Biochemist: The target is an Hpt domain-containing protein from Lentihominibacter, possibly just one domain of it: MEYIWSEPNAEQNASTSICDVDQGIRNMGNNPDLFRKHFNKFKENSGKIVRELDKHISNSDYSNASILCHSIKGLSGMLGLTTLHLHMKDAEYFFHELAQQLEHAPDALIHAHKHVQKITHQLVIDLGQVCETEF

The starting design is a 94-residue minibinder: SDIKELIELMEKLLKQLIELQKKAPNTKIGKQIKQLIDALEAFIDALKKEEENEEFAEDMREMAKDLARIIRAFLRSPLFKKMIKQQAEEEEKQ

Computed backbone of the complex, before any changes:
């Protein structure tokens, strides 16, 4: 007899973890193997995500930085990565607004530089936690 | 062309989920469907910009195909019929 909704995850508290695993599994039709498949693909891409964001920032390409955040927002939402999802939603908006401002006010970057650094730092923290998560 | 058809399928399935959720919004199942709807909206928006996000295009397409298969099976299942019946019974009690 199996207790499907029993939560044996005492070592990793869902309320304090990077991932709401129950929601991620539910989004995948209550299929833990399918959830693991896509979670592990996302985990494997963590280094690439950071490299691509750094590349866009280095090129002052904040439109593509926003588009990257948009993609990560969509993927993370399906995987129950609730904190990362919210961070990417905010980052997407910020980079989109910055890209628009720079079309008319090149000096906008002087005022935005600190926040760009905060977004990048937080992403590294979030993805570090994703990489440390095992199923 | 394949990606356009996949997006159209995903949008069709999303509409069906929204209609299902509206029939029983305050139930446990209805709240879980709402969470899925919200996640799918963000994912479909990302999928629509796949051309601009080539680095994740294959992974996003694979997830979309898996999701389409699962959601279609869910919508055709007796669970859908049972959910509508439970909603009708709950509305009569109110």
């Amino acid at each position: 007899m199996e207790y499907i909704w029993s939560e044996p995850n005492a070592e990793q508290n869902a309320s304090t973890s990077i991932c709401d695993v129950d929601q991620g599994i539910r989004n995948m039709g209550n299929n833990p193997d399918l959830f693991r498949k896509h979670f592990n693909k996302f985990k494997e891409n963590s280094g690439k995500i950071v490299r691509e964001l750094d590349k866009h920032i280095s090129n002052s390409d904040y439109s593509n930085a926003s588009i990257l955040c948009h993609s990560i927002k969509g993927l993370s939402g399906m995987l129950g990565l609730t904190t990362l999802h919210l961070h990417m939603k905010d980052a997407e908006y910020f980079f989109h607004e910055l890209a628009q401002q720079l079309e008319h006010a090149p000096d906008a970057l002087i005022h935005a530089h600190k926040h760009v650094q905060k977004i990048t730092h937080q992403l590294v923290i979030d993805l570090g936690q994703v990489c440390e998560t095992e199923f | 062309s394949d990606i356009k058809e996949l997006i159209e399928l995903m949008e069709k399935l999303l509409k069906q989920l929204i209609e299902l959720q509206k029939k029983a919004p305050n139930t446990k199942i209805g709240k879980q469907i709402k969470q899925l709807i919200d996640a799918l909206e963000a994912f479909i928006d990302a999928l629509k910009k796949e051309e601009e996000n080539e680095e994740f295009a294959e992974d996003m397409r694979e997830m979309a195909k898996d999701l389409a298969r699962i959601i279609r099976a869910f919508l055709r299942s007796p669970l859908f019929k049972k959910m509508i019946k439970q909603q009708a019974e709950e509305e009569e009690k109110q």

Where do they meet?

Structural biologist: Binder helices 2 and 3 cover a largely helical site, with target M28, L75 and M78 at its hydrophobic center and polar residues such as R26, K37 and H70 around it. All structures and binding effects here are computed, not measured.

Biochemist: What comes of the first step, binder replacements Q35E and E55F?

Structural biologist: The pair is predicted to stabilize the complex and becomes the parent sequence. On helix 2, E35 turns a glancing contact with target R26 into a salt bridge. On helix 3, F55 trades a salt bridge to target K48 for packing against K48, I49 and E52, removing a like-charge pairing with E52. Either could help.

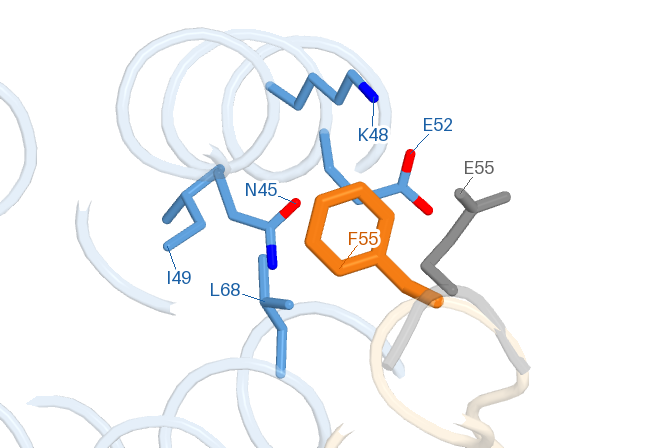
E55F beside target K48, I49 and E52, with the old side chain gray, the new one orange and target residues blue. These views use one predicted model apiece and draw its polar contacts as dashes; a bond that most other predictions lack is treated as absent in the text.

Biochemist: And E35W, A46L and D59E?

Structural biologist: They are far inferior by the score, and the binder shifts. W35 loses the bridge to target R26, L46 loses a backbone hydrogen bond to target H70, and the longer E59 hydrogen-bonds to target H38 instead of N45. The parent sequence stays.

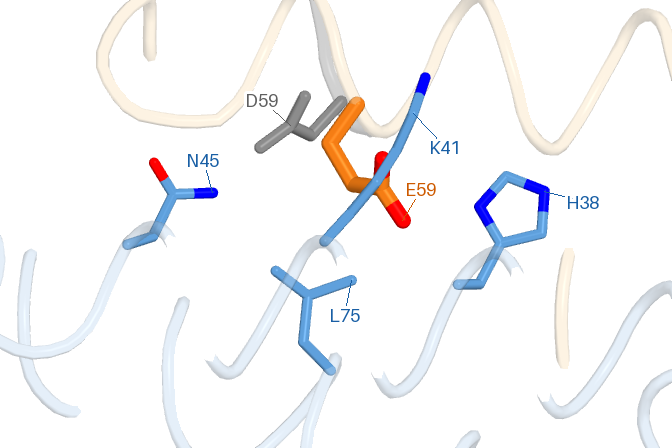
D59E with target H38, K41 and N45.

Biochemist: How about L36S with F56G?

Structural biologist: The modelled interaction gets weaker, so both are dropped. S36 hydrogen-bonds to target N27, which leucine rested against. Glycine strips away the helix 3 ring that contacted target I49, L68, S71, I72 and L75, probably leaving that mostly hydrophobic patch underfilled.

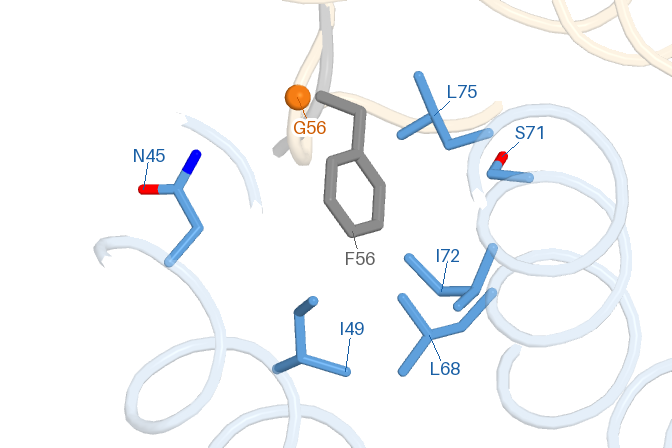
F56G with target I49, L68, I72 and L75.

Biochemist: What do A39G, F43N and L67W do?

Structural biologist: They are predicted to destabilize the complex greatly and are discarded. All three original side chains lean on target M78. G39 and N43 only graze it, while bulky W67 lies against target N27, M28 and G29, and the binder moves. Uncovering the methionine is a plausible cost.

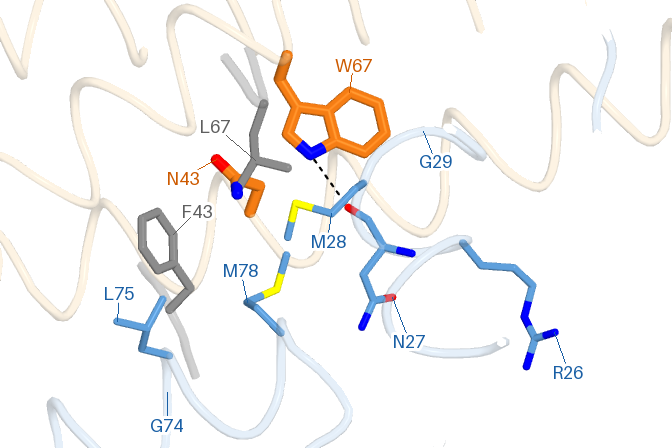
L67W and F43N with target N27, M28 and M78.

Biochemist: Next, A42D, I70G and I71L?

Structural biologist: This set is superior by the score and becomes the parent sequence. On helix 2, D42 reaches target K73 and hydrogen-bonds to H85, which alanine only brushed. On helix 3, G70 gives up target M28 and L34, but binder L67 picks up M28; L71 makes only faint contact. Aspartate suits its lysine and histidine neighbors, though its share of the gain is unknown.

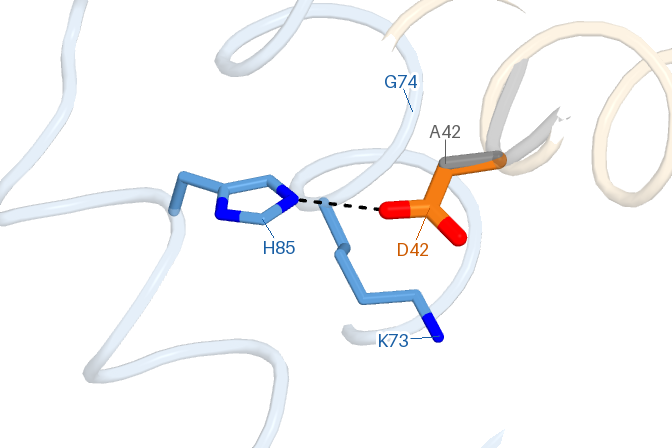
A42D with target K73 and H85.

Biochemist: What about N53A and R69A?

Structural biologist: The modelled interaction is about unchanged, and the parent sequence stands. Loop residue 53 loses its hydrogen bond to target S71, which therefore seems dispensable. Position 69 has no lasting contact either way.

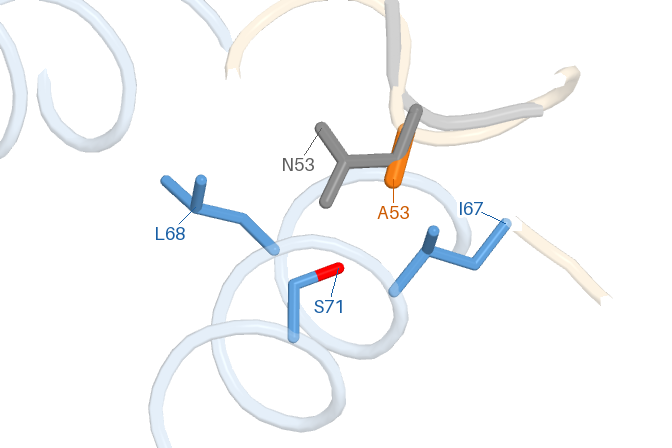
N53A with target I67 and S71.

Biochemist: And F56I with D59L?

Structural biologist: They tie with the parent sequence by the score and are not kept. I56 retains only target L68. L59 exchanges a salt bridge to target K41 and a hydrogen bond to N45 for packing against both and L75, perhaps offsetting the lost ring.

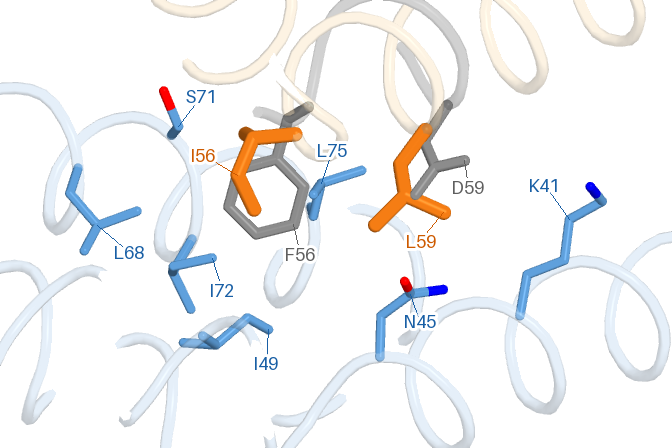
F56I and D59L with target K41, N45, L68 and L75.

Biochemist: How do E52D, M60L and F74M fare?

Structural biologist: Predicted stability hardly moves, so none is adopted. D52 still meets target I67, and L60 still meets L75. On helix 3, M74 keeps target W5 and G29 but loses N30. Each preserves its chemical character.

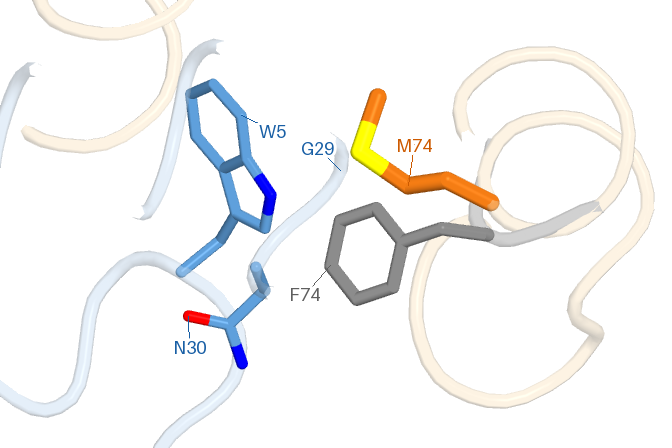
F74M with target W5, G29 and N30.

Biochemist: What about D59F, F74Y and F80D?

Structural biologist: They are inferior by the score and are dropped. F59 replaces polar bonds with packing around target H38, K41, F42 and L75. Y74 and, on helix 4, D80 both lose target W5, as do binder Q32 and L36. Polar groups may suit that tryptophan's surroundings poorly, though F59 could also contribute.

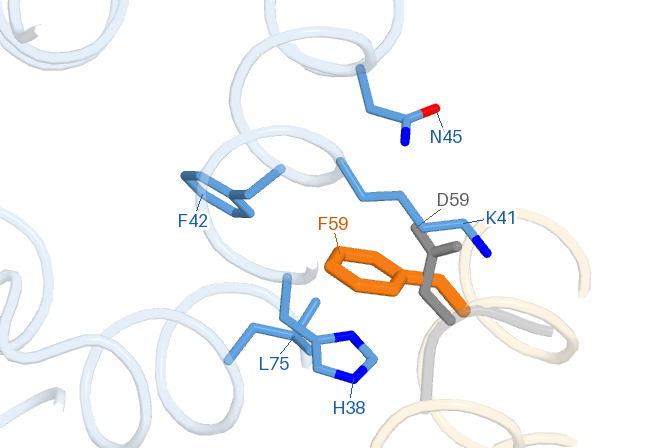
D59F with target H38, K41, F42 and L75.

Biochemist: And just M60L with F74M?

Structural biologist: The score is level with the parent sequence, which remains. Target L75 and W5 stay covered, as they did with E52D included, so that replacement appears neutral.

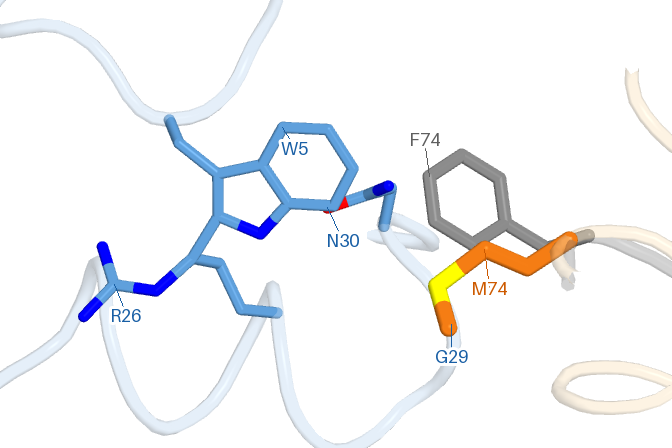
F74M near target W5 and G29.

Biochemist: What happens with A39K and E52D?

Structural biologist: No real change in stability is predicted, and neither is retained. On helix 2, K39 keeps target G77 and swaps M78 for H85, so this position need not be small. D52 again holds target I67.

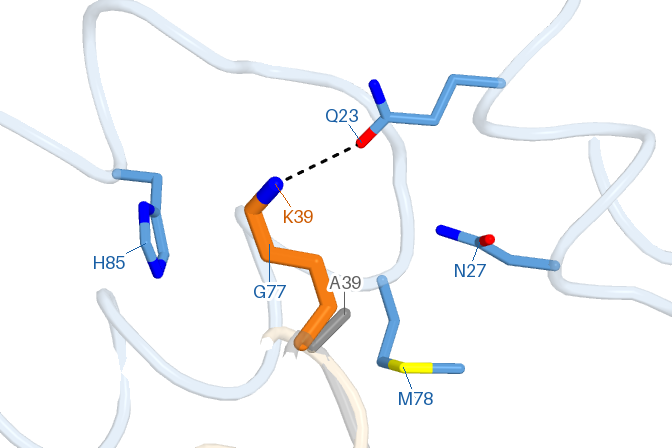
A39K with target G77, M78 and H85.

Biochemist: And E35I with L40A?

Structural biologist: The modelled interaction gets much weaker, and the parent sequence stays. I35 touches target Q23 but cannot form the salt bridge to R26. A40 scarcely reaches target M78, and binder L36 loses it too. Both losses on helix 2 could matter.

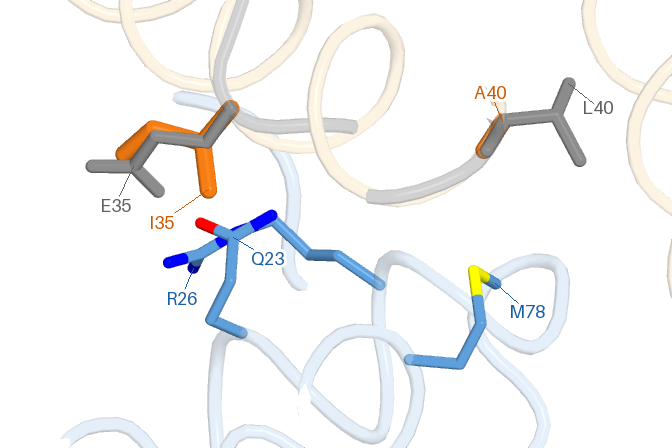
E35I and L40A with target Q23, R26 and M78.

Biochemist: Suppose P78K joins M60L and F74M?

Structural biologist: The score is again comparable, so nothing is carried forward. Binder position 78, on helix 4, stays clear of the target. L60 keeps target L75, but M74, Q32 and L36 all lose target W5, so those contacts alone cannot explain the outcome with F74Y and F80D.

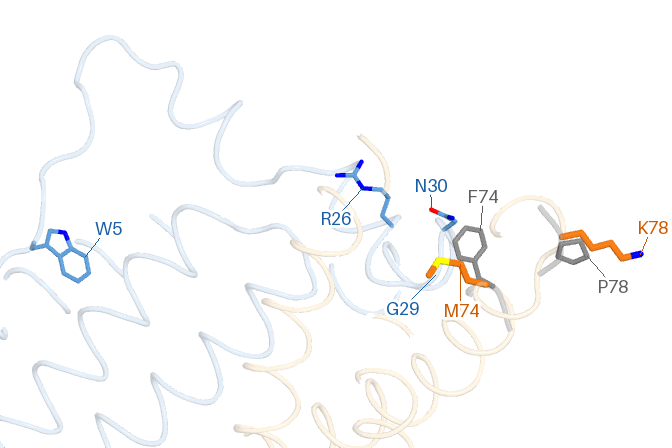
F74M and P78K, with target W5 and G29.

Biochemist: How about F55Y and F56K?

Structural biologist: They are predicted to destabilize the complex and are set aside. Y55 leaves target K48 and reaches L68 and I72, while K56 holds none of the ring's former contacts. A charged side chain is probably ill suited to that hydrophobic patch.

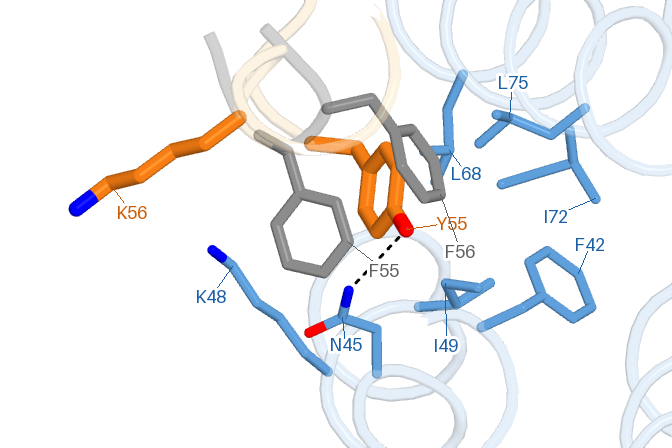
F55Y and F56K with target I49, L68 and I72.

Biochemist: And I29H with M63Y?

Structural biologist: By the score they are greatly inferior, and neither is kept. On helix 2, H29 loses target W5. On helix 3, Y63 keeps methionine's contacts with target M28, H38, L75 and M78 but misses L79. A rigid ring may fit this central hollow less well, but the two effects cannot be separated.

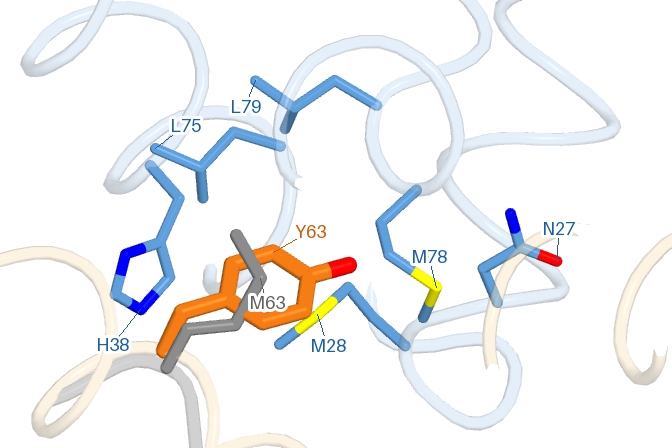
M63Y with target M28, H38, L75, M78 and L79.

Biochemist: What about A46T with F56G?

Structural biologist: The modelled interaction gets weaker, leaving the parent sequence in place. T46 still hydrogen-bonds to target H70 and adds contact with S71. G56 again vacates the patch around target L68 and I72, making it the likelier cause.

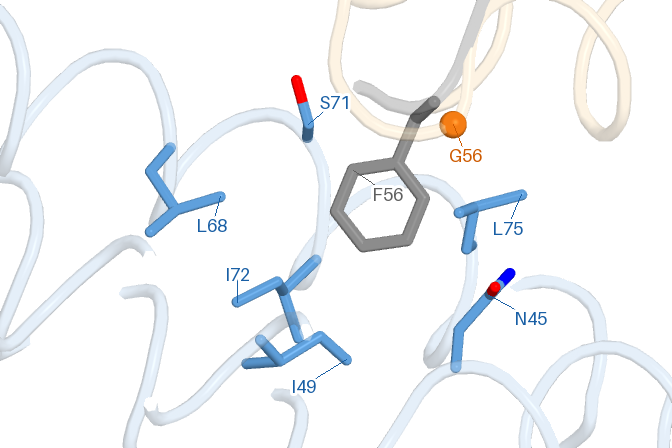
F56G with target L68, S71, I72 and L75.

Biochemist: Which design is best overall?

Structural biologist: The one carrying Q35E, A42D, E55F, I70G and I71L, which is superior to the start by the score and has a confidently predicted interface: SDIKELIELMEKLLKQLIELQKKAPNTKIGKQIKELIDALEDFIDALKKEEENEFFAEDMREMAKDLARGLRAFLRSPLFKKMIKQQAEEEEKQ

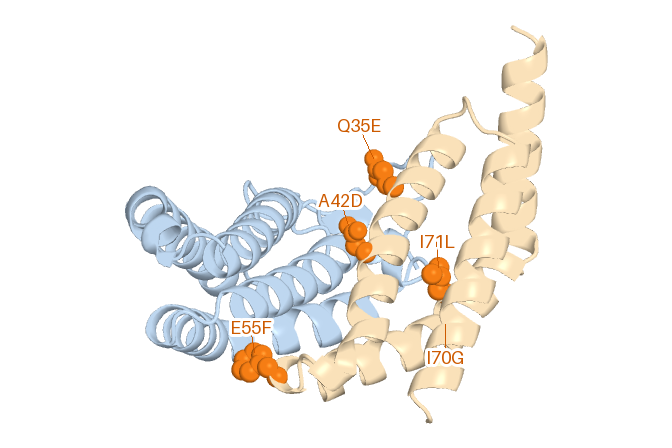
The final complex, with the target pale blue, the binder pale orange and side chains that differ from the start as orange spheres.

Biochemist: So what does this target want from a binder?

Structural biologist: The predictions favor a hydrophobic center: binder L36, L40, F43 and L67 around target M78, flexible M63 reaching L79, and F55 and F56 over the surface formed by target I49, L68 and I72. Binder I29, F74 and F80 cover target W5, though methionine also serves at 74.

Around that center, they favor acidic binder residues: E35 facing target R26, D42 near K73 and H85, D59 by K41, and the unvaried E62 and D66 by K37. Binder positions 52, 53, 60, 69 and 78 tolerate the replacements tried.

Since replacements come in groups, the cautions are inferences: avoid glycine or lysine at binder position 56, losing the acid at 35, shrinking 40 or 43, and bulky rings at 63 or 67.